The target is a DUF5615 domain-containing protein from an unclassified Mesorhizobium.

Target sequence: MLKLMLDENISPALNKPLWEMQVDTTSTRDRNMLKAGDHEVWKVAQDEDRSVVTINYGDFERLARLTPRHAGLVIIPSGRGRDGQLKLIQSVVESVRAENAVLPSFRGRVFKISEDGTISVEQTPDPQAARVALRVVS

Starting antibody Fv, numbered sequentially along each chain: VH: EVQLQQSGAELVKPGASVKLSCKASGYNITFLIIYWVKQRPGQGPEWIGEIKPKTGTTKFNEKFKSKATLTVDKSSSTAYIQLSSLTSEDSAVYYCSSTGFLRNPALSGLYWGQGTTLTVSS VL: DVVMTQTPKFLLVSAGDRVTITCKASQSVNDRLAWYQQKPGQSPKLLIYYADRRYTGVPDRFTGSGYGTDFTFTISAVQAEDLAVYFCQQLNSYPTTFGGGTKLEIK

The predicted pose of the binder on its target:
């Protein structure tokens, strides 16, 4: 099940249309966390298995690098209205669902959407997975 | 909590067909995905396929695509598997399971029915 | 199809022993790996999901680890009630596939 935490710069009006797509969505506004620091928002999101959606990836991107196998991070461009934000988030949701995974998930990945709508995905390194990956065939 | 109640044991002859049921309660079945598993003694389980009750859309393990038909009756909240052209290799316990209940993020996991024993004997 | 190779197939141990079970996937399944306990005559019960997260109410003696292709399930101090078959399931790729199982018996 895809689950999102919308940061303060993402319209909470997106909750309903995302729920209609079967995306379990809440926001910092719904959680009375508008004055919470990014670290606190991040912790709540990890505890609830929610990917954070934000316009500003400075602190969240750093937190993602420090959190092996985190619940996911989605960074969208600034300067979009409600409908523009919705279209971008819908495109990421559809991209993840199109991977044909048994359990679709943002987990362990940072999704960055560029101004032209292109989605780039970076897998956060897991130290144990990195050691396994470096064991090349003898 | 989602609960999955399966139909009782079946004893059938080779070449026959059988239809097994899985009734969902505790939530609207149209918000679930129902999948089916075959388990023979001493072997690991095998995933047969899944159905989305809202749309009737199915997805199958290729091994079972010609053996199994998945359906759902929304009004009774019951999913079905029909197994055709039965042989002794179809003798197994058949489980239904659910991959989706959306309101508990920590439990977006699997729910299992109690299983139905199918015996195919001449 | 992703083949899940589970070892060992059988363990006979004493109460209090540490048990280790492994699953190897034929290709990466990332962390989409679950562990189940199936007691005689019962349906499977979920113990571990996302490779290392305990399901609600599962005792802390049950742990999982791994990422990619190599996964480990451990019981730190086995109890008599842990008599069961244990198996993994990859939930990354269709068709979802299971390990062959490990029968755990206690002396």
């Amino acid at each position: 099940m895809l689950k999102l935490m919308l940061d303060e710069n993402i319209s909470p009006a997106l909750n309903k249309p995302l729920w209609e797509m079967q995306v379990d969505t809440t926001s910092t506004r719904d959680r009375n966390m508008l004055k919470a620091g990014d670290h606190e928002v991040w912790k709540v999101a990890q505890d609830e298995d929610r990917s954070v959606v934000t316009i500003n990836y400075g602190d969240f991107e750093r937190l993602a690098r420090l959190t092996p196998r985190h619940a996911g991070l989605v960074i969208i461009p600034s300067g979009r209205g409600r409908d523009g934000q919705l279209k971008l988030i819908q495109s990421v949701v559809e991209s993840v669902r199109a991977e044909n995974a048994v359990l679709p998930s943002f987990r362990g990945r940072v999704f960055k959407i560029s101004e032209d709508g292109t989605i780039s995905v970076e897998q956060t390194p897991d130290p144990q997975a990195a050691r396994v990956a470096l064991r090349v065939v003898s | 909590e989602v609960q999955l109640q399966q139909s009782g044991a079946e004893l059938v002859k080779p070449g026959a067909s059988v239809k097994l049921s899985c009734k969902a309660s505790g939530y609207n079945i149209t918000f679930l995905i129902i999948y089916w598993v075959k388990q023979r003694p001493g072997q690991g389980p095998e995933w047969i396929g899944e159905i989305k009750p809202k749309t009737g859309t199915t997805k199958f393990n290729e091994k079972f695509k010609s053996k199994a038909t998945l359906t759902v009756d929304k009004s009774s909240s019951t999913a079905y598997i029909q197994l055709s052209s039965l042989t002794s290799e179809d003798s197994a316990v058949y489980y239904c399971s659910s991959t989706g209940f959306l309101r508990n993020p920590a439990l977006s996991g699997l729910y299992w029915g109690q299983g139905t024993t199918l015996t195919v004997s001449s | 199809d992703v083949v899940m190779t589970q070892t060992p197939k059988f363990l006979l141990v004493s109460a209090g022993d540490r048990v280790t079970i492994t699953c190897k996937a034929s290709q990466s399944v990332n962390d989409r790996l679950a562990w189940y306990q199936q007691k005689p005559g019962q349906s499977p019960k979920l113990l571990i999901y996302y490779a290392d997260r305990r399901y609600t109410g599962v005792p802390d003696r049950f742990t999982g680890s791994g990422y990619g292709t190599d996964f480990t399930f451990t019981i730190s101090a086995v109890q008599a009630e842990d008599l069961a078959v244990y198996f993994c399931q990859q939930l990354n790729s269709y068709p979802t596939t299971f390990g062959g199982g490990t029968k755990l018996e206690i002396k």

All structures and binding outcomes described here come from prediction, and none has been measured.

## Variant 1: VL Arg32Gln

VL Arg32Gln removes a positive charge from CDR-L1. The starting design has no reliable placement on the target, so the arginine's partners are unknown. Computed binding goes down, and the starting design remains the baseline. The variant's placement is also uncertain, leaving no contacts to explain the drop.

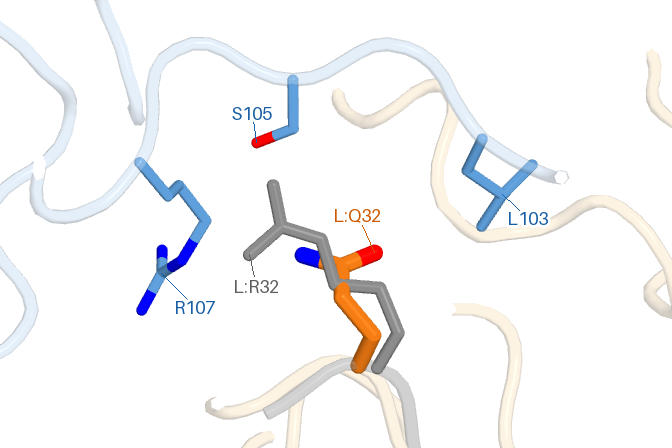
VL Arg32Gln is shown with target Leu103, Ser105 and Arg107, with the old side chain in gray, the new one in orange and target residues in blue. The close-ups each come from a single predicted structure, whose polar contacts are dashed; only those that persist from model to model count as bonds in the text.

## Variant 2: VL Thr96Ser

VL Thr96Ser takes a methyl group from a CDR-L3 residue whose contacts likewise cannot be assigned. By the model, this variant is more likely to bind, and it becomes the baseline. The Fv now adopts a defined pose, with VL Ser96 against target Val102. The smaller, unbranched side chain may let that target loop approach more closely.

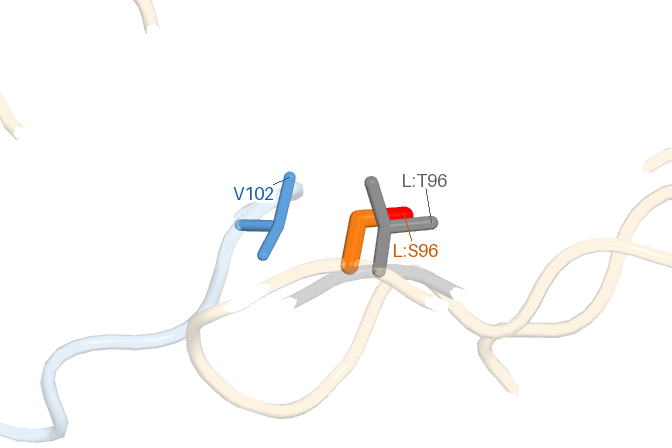
VL Thr96Ser is shown with target Val102.

## Variant 3: VL Tyr50Ile

VL Tyr50Ile replaces a CDR-L2 tyrosine that lies against target Leu103, Ser105 and Arg107 and hydrogen-bonds to that arginine through its backbone. The variant is predicted to bind much more weakly and is set aside. It has no dependable pose, which suggests that a branched aliphatic group cannot stand in for the broad, flat ring.

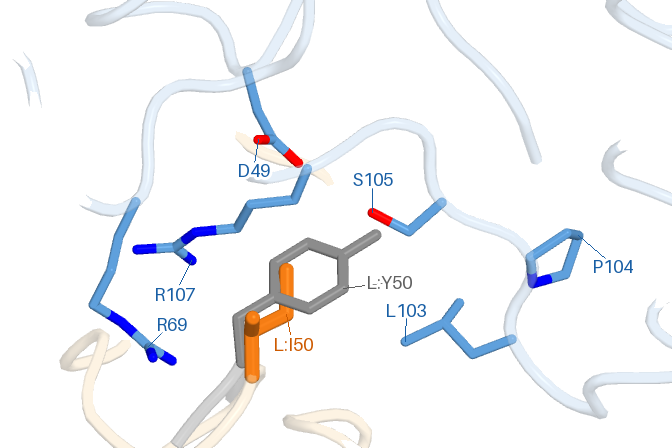
VL Tyr50Ile is shown with target Asp49, Arg69, Leu103, Pro104, Ser105 and Arg107.

## Variant 4: VL Tyr50Gly and Ser96Val

VL Tyr50Gly deletes the ring that meets target Leu103, Ser105 and Arg107, while VL Ser96Val enlarges the residue touching target Val102. Computed binding falls steeply, so the baseline stands. The Fv is no longer placed reliably. Lost ring packing and a return to threonine-like branching could both contribute, but their effects are not separated here.

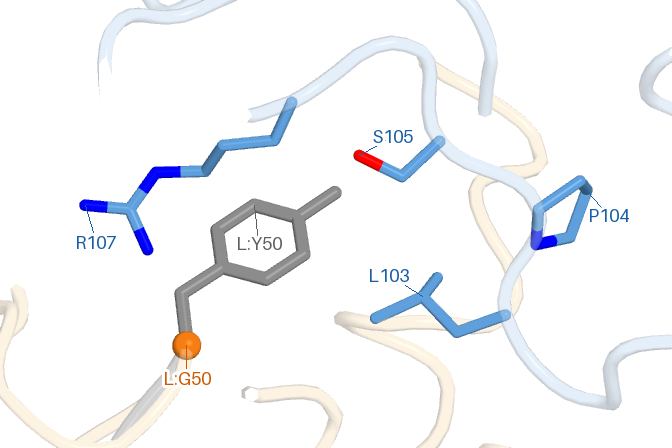
VL Tyr50Gly is shown with target Leu103, Pro104, Ser105 and Arg107, with the variant laid onto the earlier design's pose.

## Variant 5: VL Tyr50Glu

VL Tyr50Glu puts an acid in place of the same tyrosine, beside target Leu103, Ser105 and Arg107. The model rates this variant far less likely to bind, and it is not kept. Again no clear pose emerges. Although glutamate could in principle pair with target Arg107, the site appears to depend on the tyrosine's packing surface.

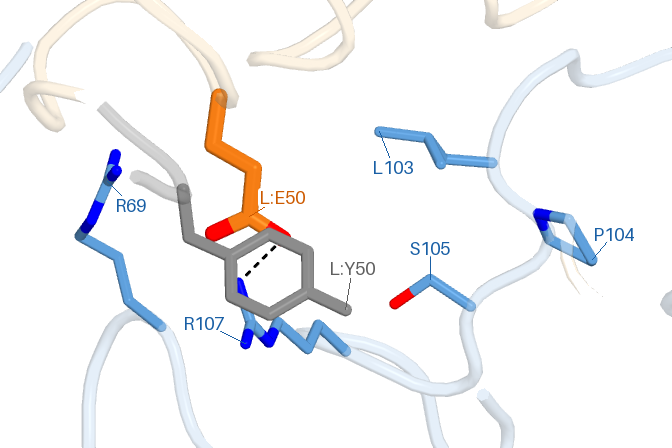
VL Tyr50Glu is shown with target Arg69, Leu103, Pro104, Ser105 and Arg107.

## Variant 6: VH Phe101Trp and VL Tyr94Phe

VH Phe101Trp enlarges a CDR-H3 ring that touches target Met1. VL Tyr94Phe removes the hydroxyl from a CDR-L3 residue resting on target Asn100, Ala101 and Val102. Predicted binding is much weaker, and neither substitution is carried forward. The pose becomes uncertain, and the cause could be the bulkier indole, the missing hydroxyl or both.

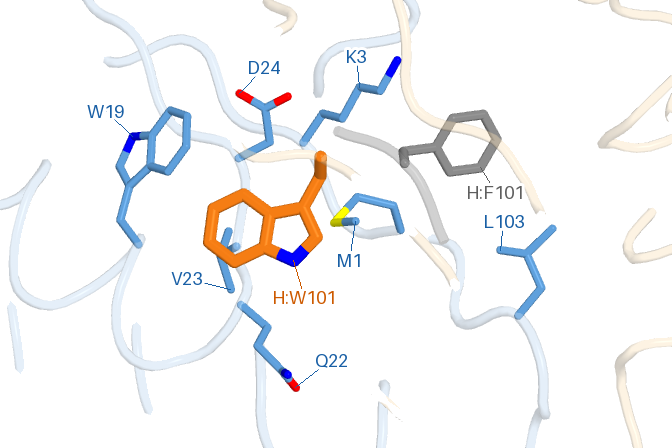
VH Phe101Trp is shown with target Met1, Lys3, Trp19, Gln22, Val23, Asp24 and Leu103.

## Variant 7: VL Asn92Tyr

VL Asn92Tyr alters a CDR-L3 residue that shares a backbone-to-backbone hydrogen bond with target Val102. Computed binding is essentially unchanged, and the baseline keeps asparagine. Tyrosine preserves the bond and contacts target Ala101, which VL Tyr94 releases, while VL Arg32 reaches target Ser105. The position is probably tolerant because its main interaction uses the backbone.

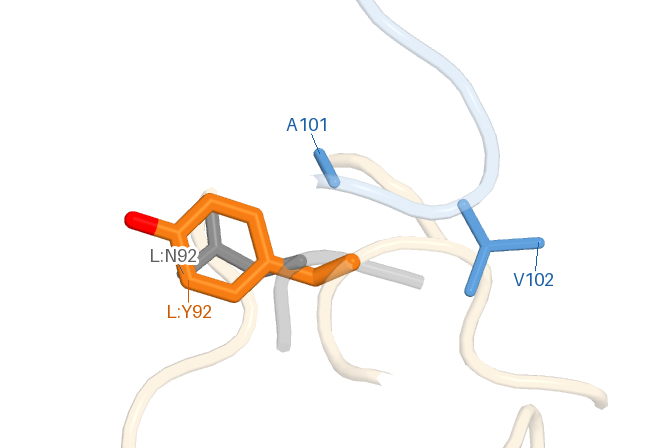
VL Asn92Tyr is shown with target Ala101 and Val102.

## Variant 8: VH Ala106Gly

VH Ala106Gly trims a CDR-H3 residue that has no persistent contact with the target. The variant is predicted to bind more tightly and becomes the baseline. Glycine has no lasting partner either, so contacts do not explain the gain. Extra backbone freedom may help the loop settle.

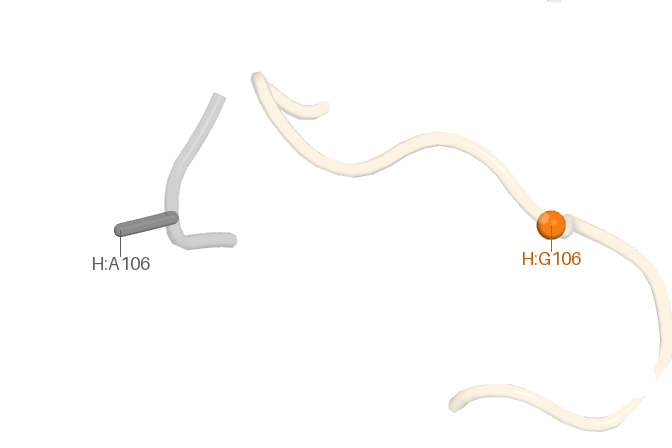
VH Ala106Gly is shown with the old binder laid onto the new pose and no target residue near enough to draw.

## Variant 9: VL Arg32Leu

VL Arg32Leu replaces an arginine that now contacts target Ala101, hydrogen-bonds to the backbone of target Leu103 and Ser105, and sits near the like-charged target Arg109. Computed binding goes down, and the baseline is retained. Leucine only grazes target Leu103. Elsewhere, VL Asp31 gains a salt bridge to target Arg69 as VL Gly66 loses its bond there, and VL Tyr50 hydrogen-bonds to target Asp49. These gains apparently fail to offset the arginine's lost hydrogen bonds.

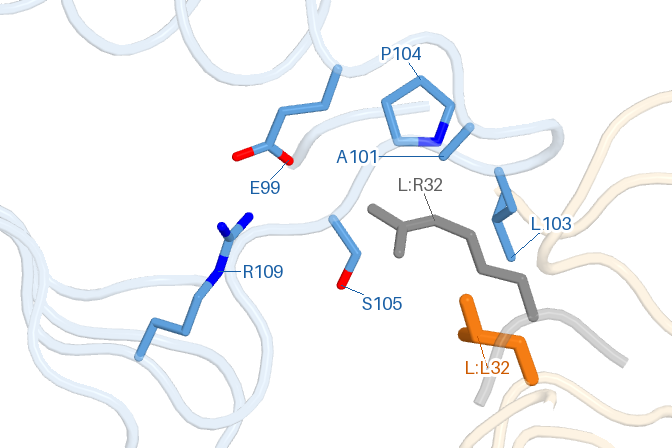
VL Arg32Leu is shown with target Glu99, Ala101, Leu103, Pro104, Ser105 and Arg109.

## Variant 10: VH Lys52Asn

VH Lys52Asn exchanges a CDR-H2 lysine with no consistent target partner for a short, neutral amide. Computed binding rises sharply, making this the new baseline. The asparagine hydrogen-bonds to target Gln22, VH Lys54 closes against the same glutamine, and VH Thr99 meets target Leu103. An amide can both donate and accept hydrogen bonds, and its shorter reach probably suits the glutamine better.

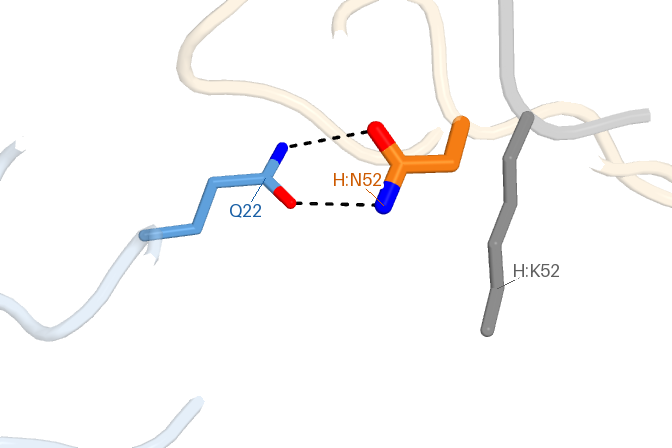
VH Lys52Asn is shown with target Gln22.

## Variant 11: VL Arg32Tyr

VL Arg32Tyr introduces a ring where the baseline arginine hydrogen-bonds to the backbone of target Leu103. The variant is less likely to bind, by the model, and is dropped. Tyrosine lies against target Ser105 without making that bond. VH contacts also shift, with VH Phe101 leaving target Trp19 and Val23 for target Leu103. Packing seems a poor substitute for the arginine's hold on the backbone.

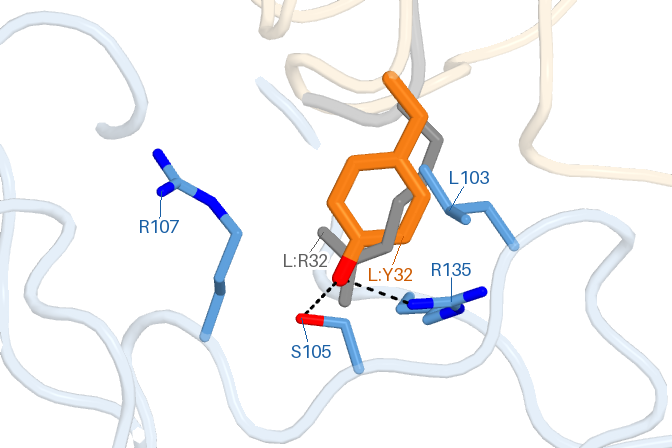
VL Arg32Tyr is shown with target Leu103, Ser105, Arg107 and Arg135.

## Variant 12: VH Phe101Met

VH Phe101Met swaps a ring nestled against target Met1, Trp19, Val23 and Asp24 for a flexible hydrophobic chain. Predicted binding stays about level, and phenylalanine remains in the baseline. Methionine keeps these partners except target Met1, while VH Phe31 gains target Trp19 and VH Thr99 loses target Leu103. This patch appears to accept nonpolar packing without requiring an aromatic ring.

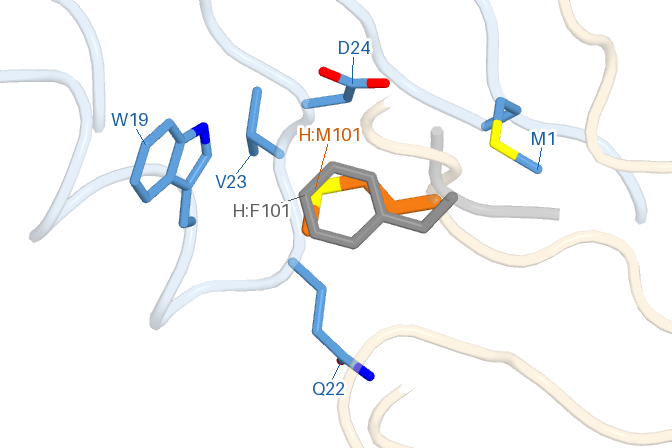
VH Phe101Met is shown with target Met1, Trp19, Gln22, Val23 and Asp24.

## Variant 13: VL Arg53Tyr

VL Arg53Tyr replaces a CDR-L2 arginine that forms a salt bridge with target Asp49, hydrogen-bonds to the backbone of target Gln46 and lies near the positive target Arg107. The variant is predicted to bind far more weakly, leaving the baseline unchanged. Tyrosine merely rests on target Asp49, and VL Gly66 and Tyr67 both lose contact with target Arg69. Losing the polar anchor probably outweighs any relief of charge repulsion.

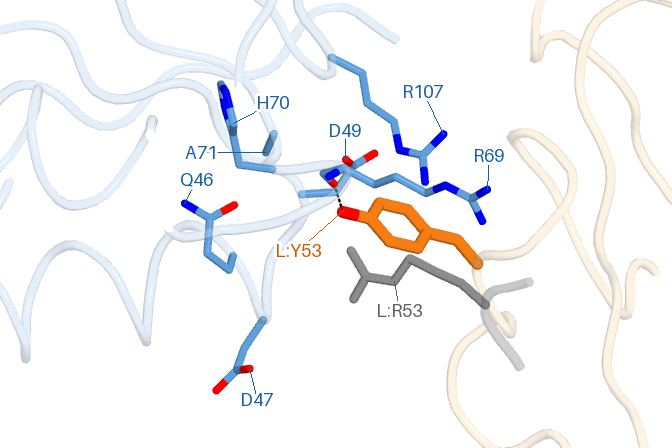
VL Arg53Tyr is shown with target Gln46, Asp47, Asp49, Arg69, His70, Ala71 and Arg107.

## Variant 14: VH Leu102Ser and VL Asn30Asp

VH Leu102Ser shrinks a CDR-H3 residue that only brushes target Asp24, and VL Asn30Asp adds a negative charge at a CDR-L1 position with no stable contact. Computed binding goes up, and both substitutions enter the baseline. The serine's backbone hydrogen-bonds to target Asp24, whereas VL Asp30 remains unengaged. VH Phe31 gains target Trp19, and VL Arg32 settles against target Leu103 as VH Thr99 leaves it. A small polar residue may fit better beside the target's acid, though neither substitution can be credited alone.

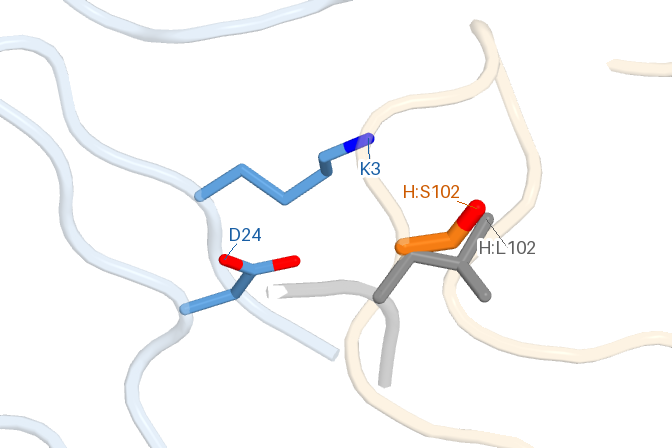
VH Leu102Ser is shown with target Lys3 and Asp24.

## Variant 15: VL Arg32Tyr

VL Arg32Tyr is made on the updated baseline, where the arginine contacts target Ala101 and Leu103, bonds to the latter's backbone and lies near target Arg109. The model finds the variant much less likely to bind, and it is discarded. Tyrosine again meets only target Ser105. VL Asp31 gains a salt bridge to target Arg69, but VL Gly66 loses its bond there and VL Leu91 loses its backbone pairing with target Val102. The VL arginine may therefore help align the target loop with CDR-L3.

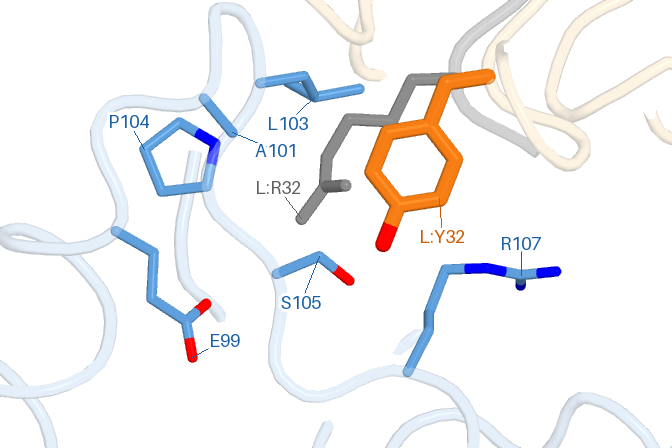
VL Arg32Tyr is shown with target Glu99, Ala101, Leu103, Pro104, Ser105 and Arg107.

## Best design and predicted preferences

The best design is variant 14, which is predicted to bind far more tightly than the start, with a well-defined interface. It carries VH Lys52Asn, Leu102Ser and Ala106Gly, together with VL Asn30Asp and Thr96Ser.

Final sequence: VH: EVQLQQSGAELVKPGASVKLSCKASGYNITFLIIYWVKQRPGQGPEWIGEINPKTGTTKFNEKFKSKATLTVDKSSSTAYIQLSSLTSEDSAVYYCSSTGFSRNPGLSGLYWGQGTTLTVSS VL: DVVMTQTPKFLLVSAGDRVTITCKASQSVDDRLAWYQQKPGQSPKLLIYYADRRYTGVPDRFTGSGYGTDFTFTISAVQAEDLAVYFCQQLNSYPSTFGGGTKLEIK

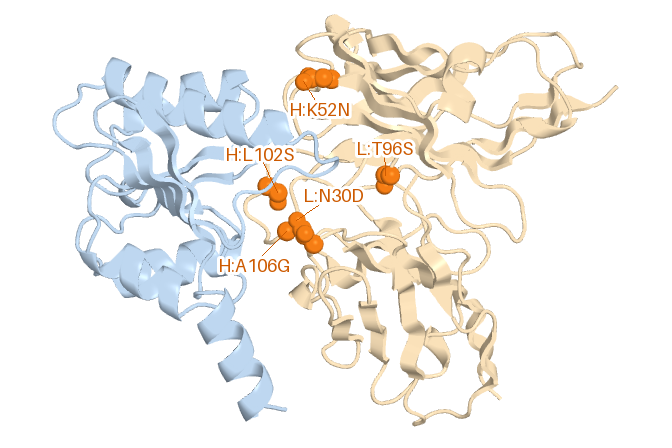
The whole complex is shown with the target in pale blue, the binder in pale orange and side chains that differ from the start as orange spheres.

The predictions favor a binder that grips the target loop from Asn100 to Arg107 with VL. VL Leu91 and Asn92 pair with its backbone, VL Tyr94 lies along it, and a small serine at VL 96 accommodates target Val102. The model prefers tyrosine at VL 50 against target Leu103 and Arg107, arginine at VL 32 for the target Leu103 backbone, and arginine at VL 53 for target Asp49.

In VH, the predictions favor a short amide at position 52 facing target Gln22, and phenylalanine or methionine at 101 against target Trp19 and Val23. Glycine is preferred to alanine at VH 106, while serine at VH 102 is supported only in combination with VL Asp30.

The changes to avoid, by the model, are replacing VL Tyr50 with a nonaromatic residue, restoring threonine at VL 96, and combining VH Trp101 with VL Phe94. Removing VL Arg32 or Arg53 is also disfavored, even though each sits near a positive charge on the target.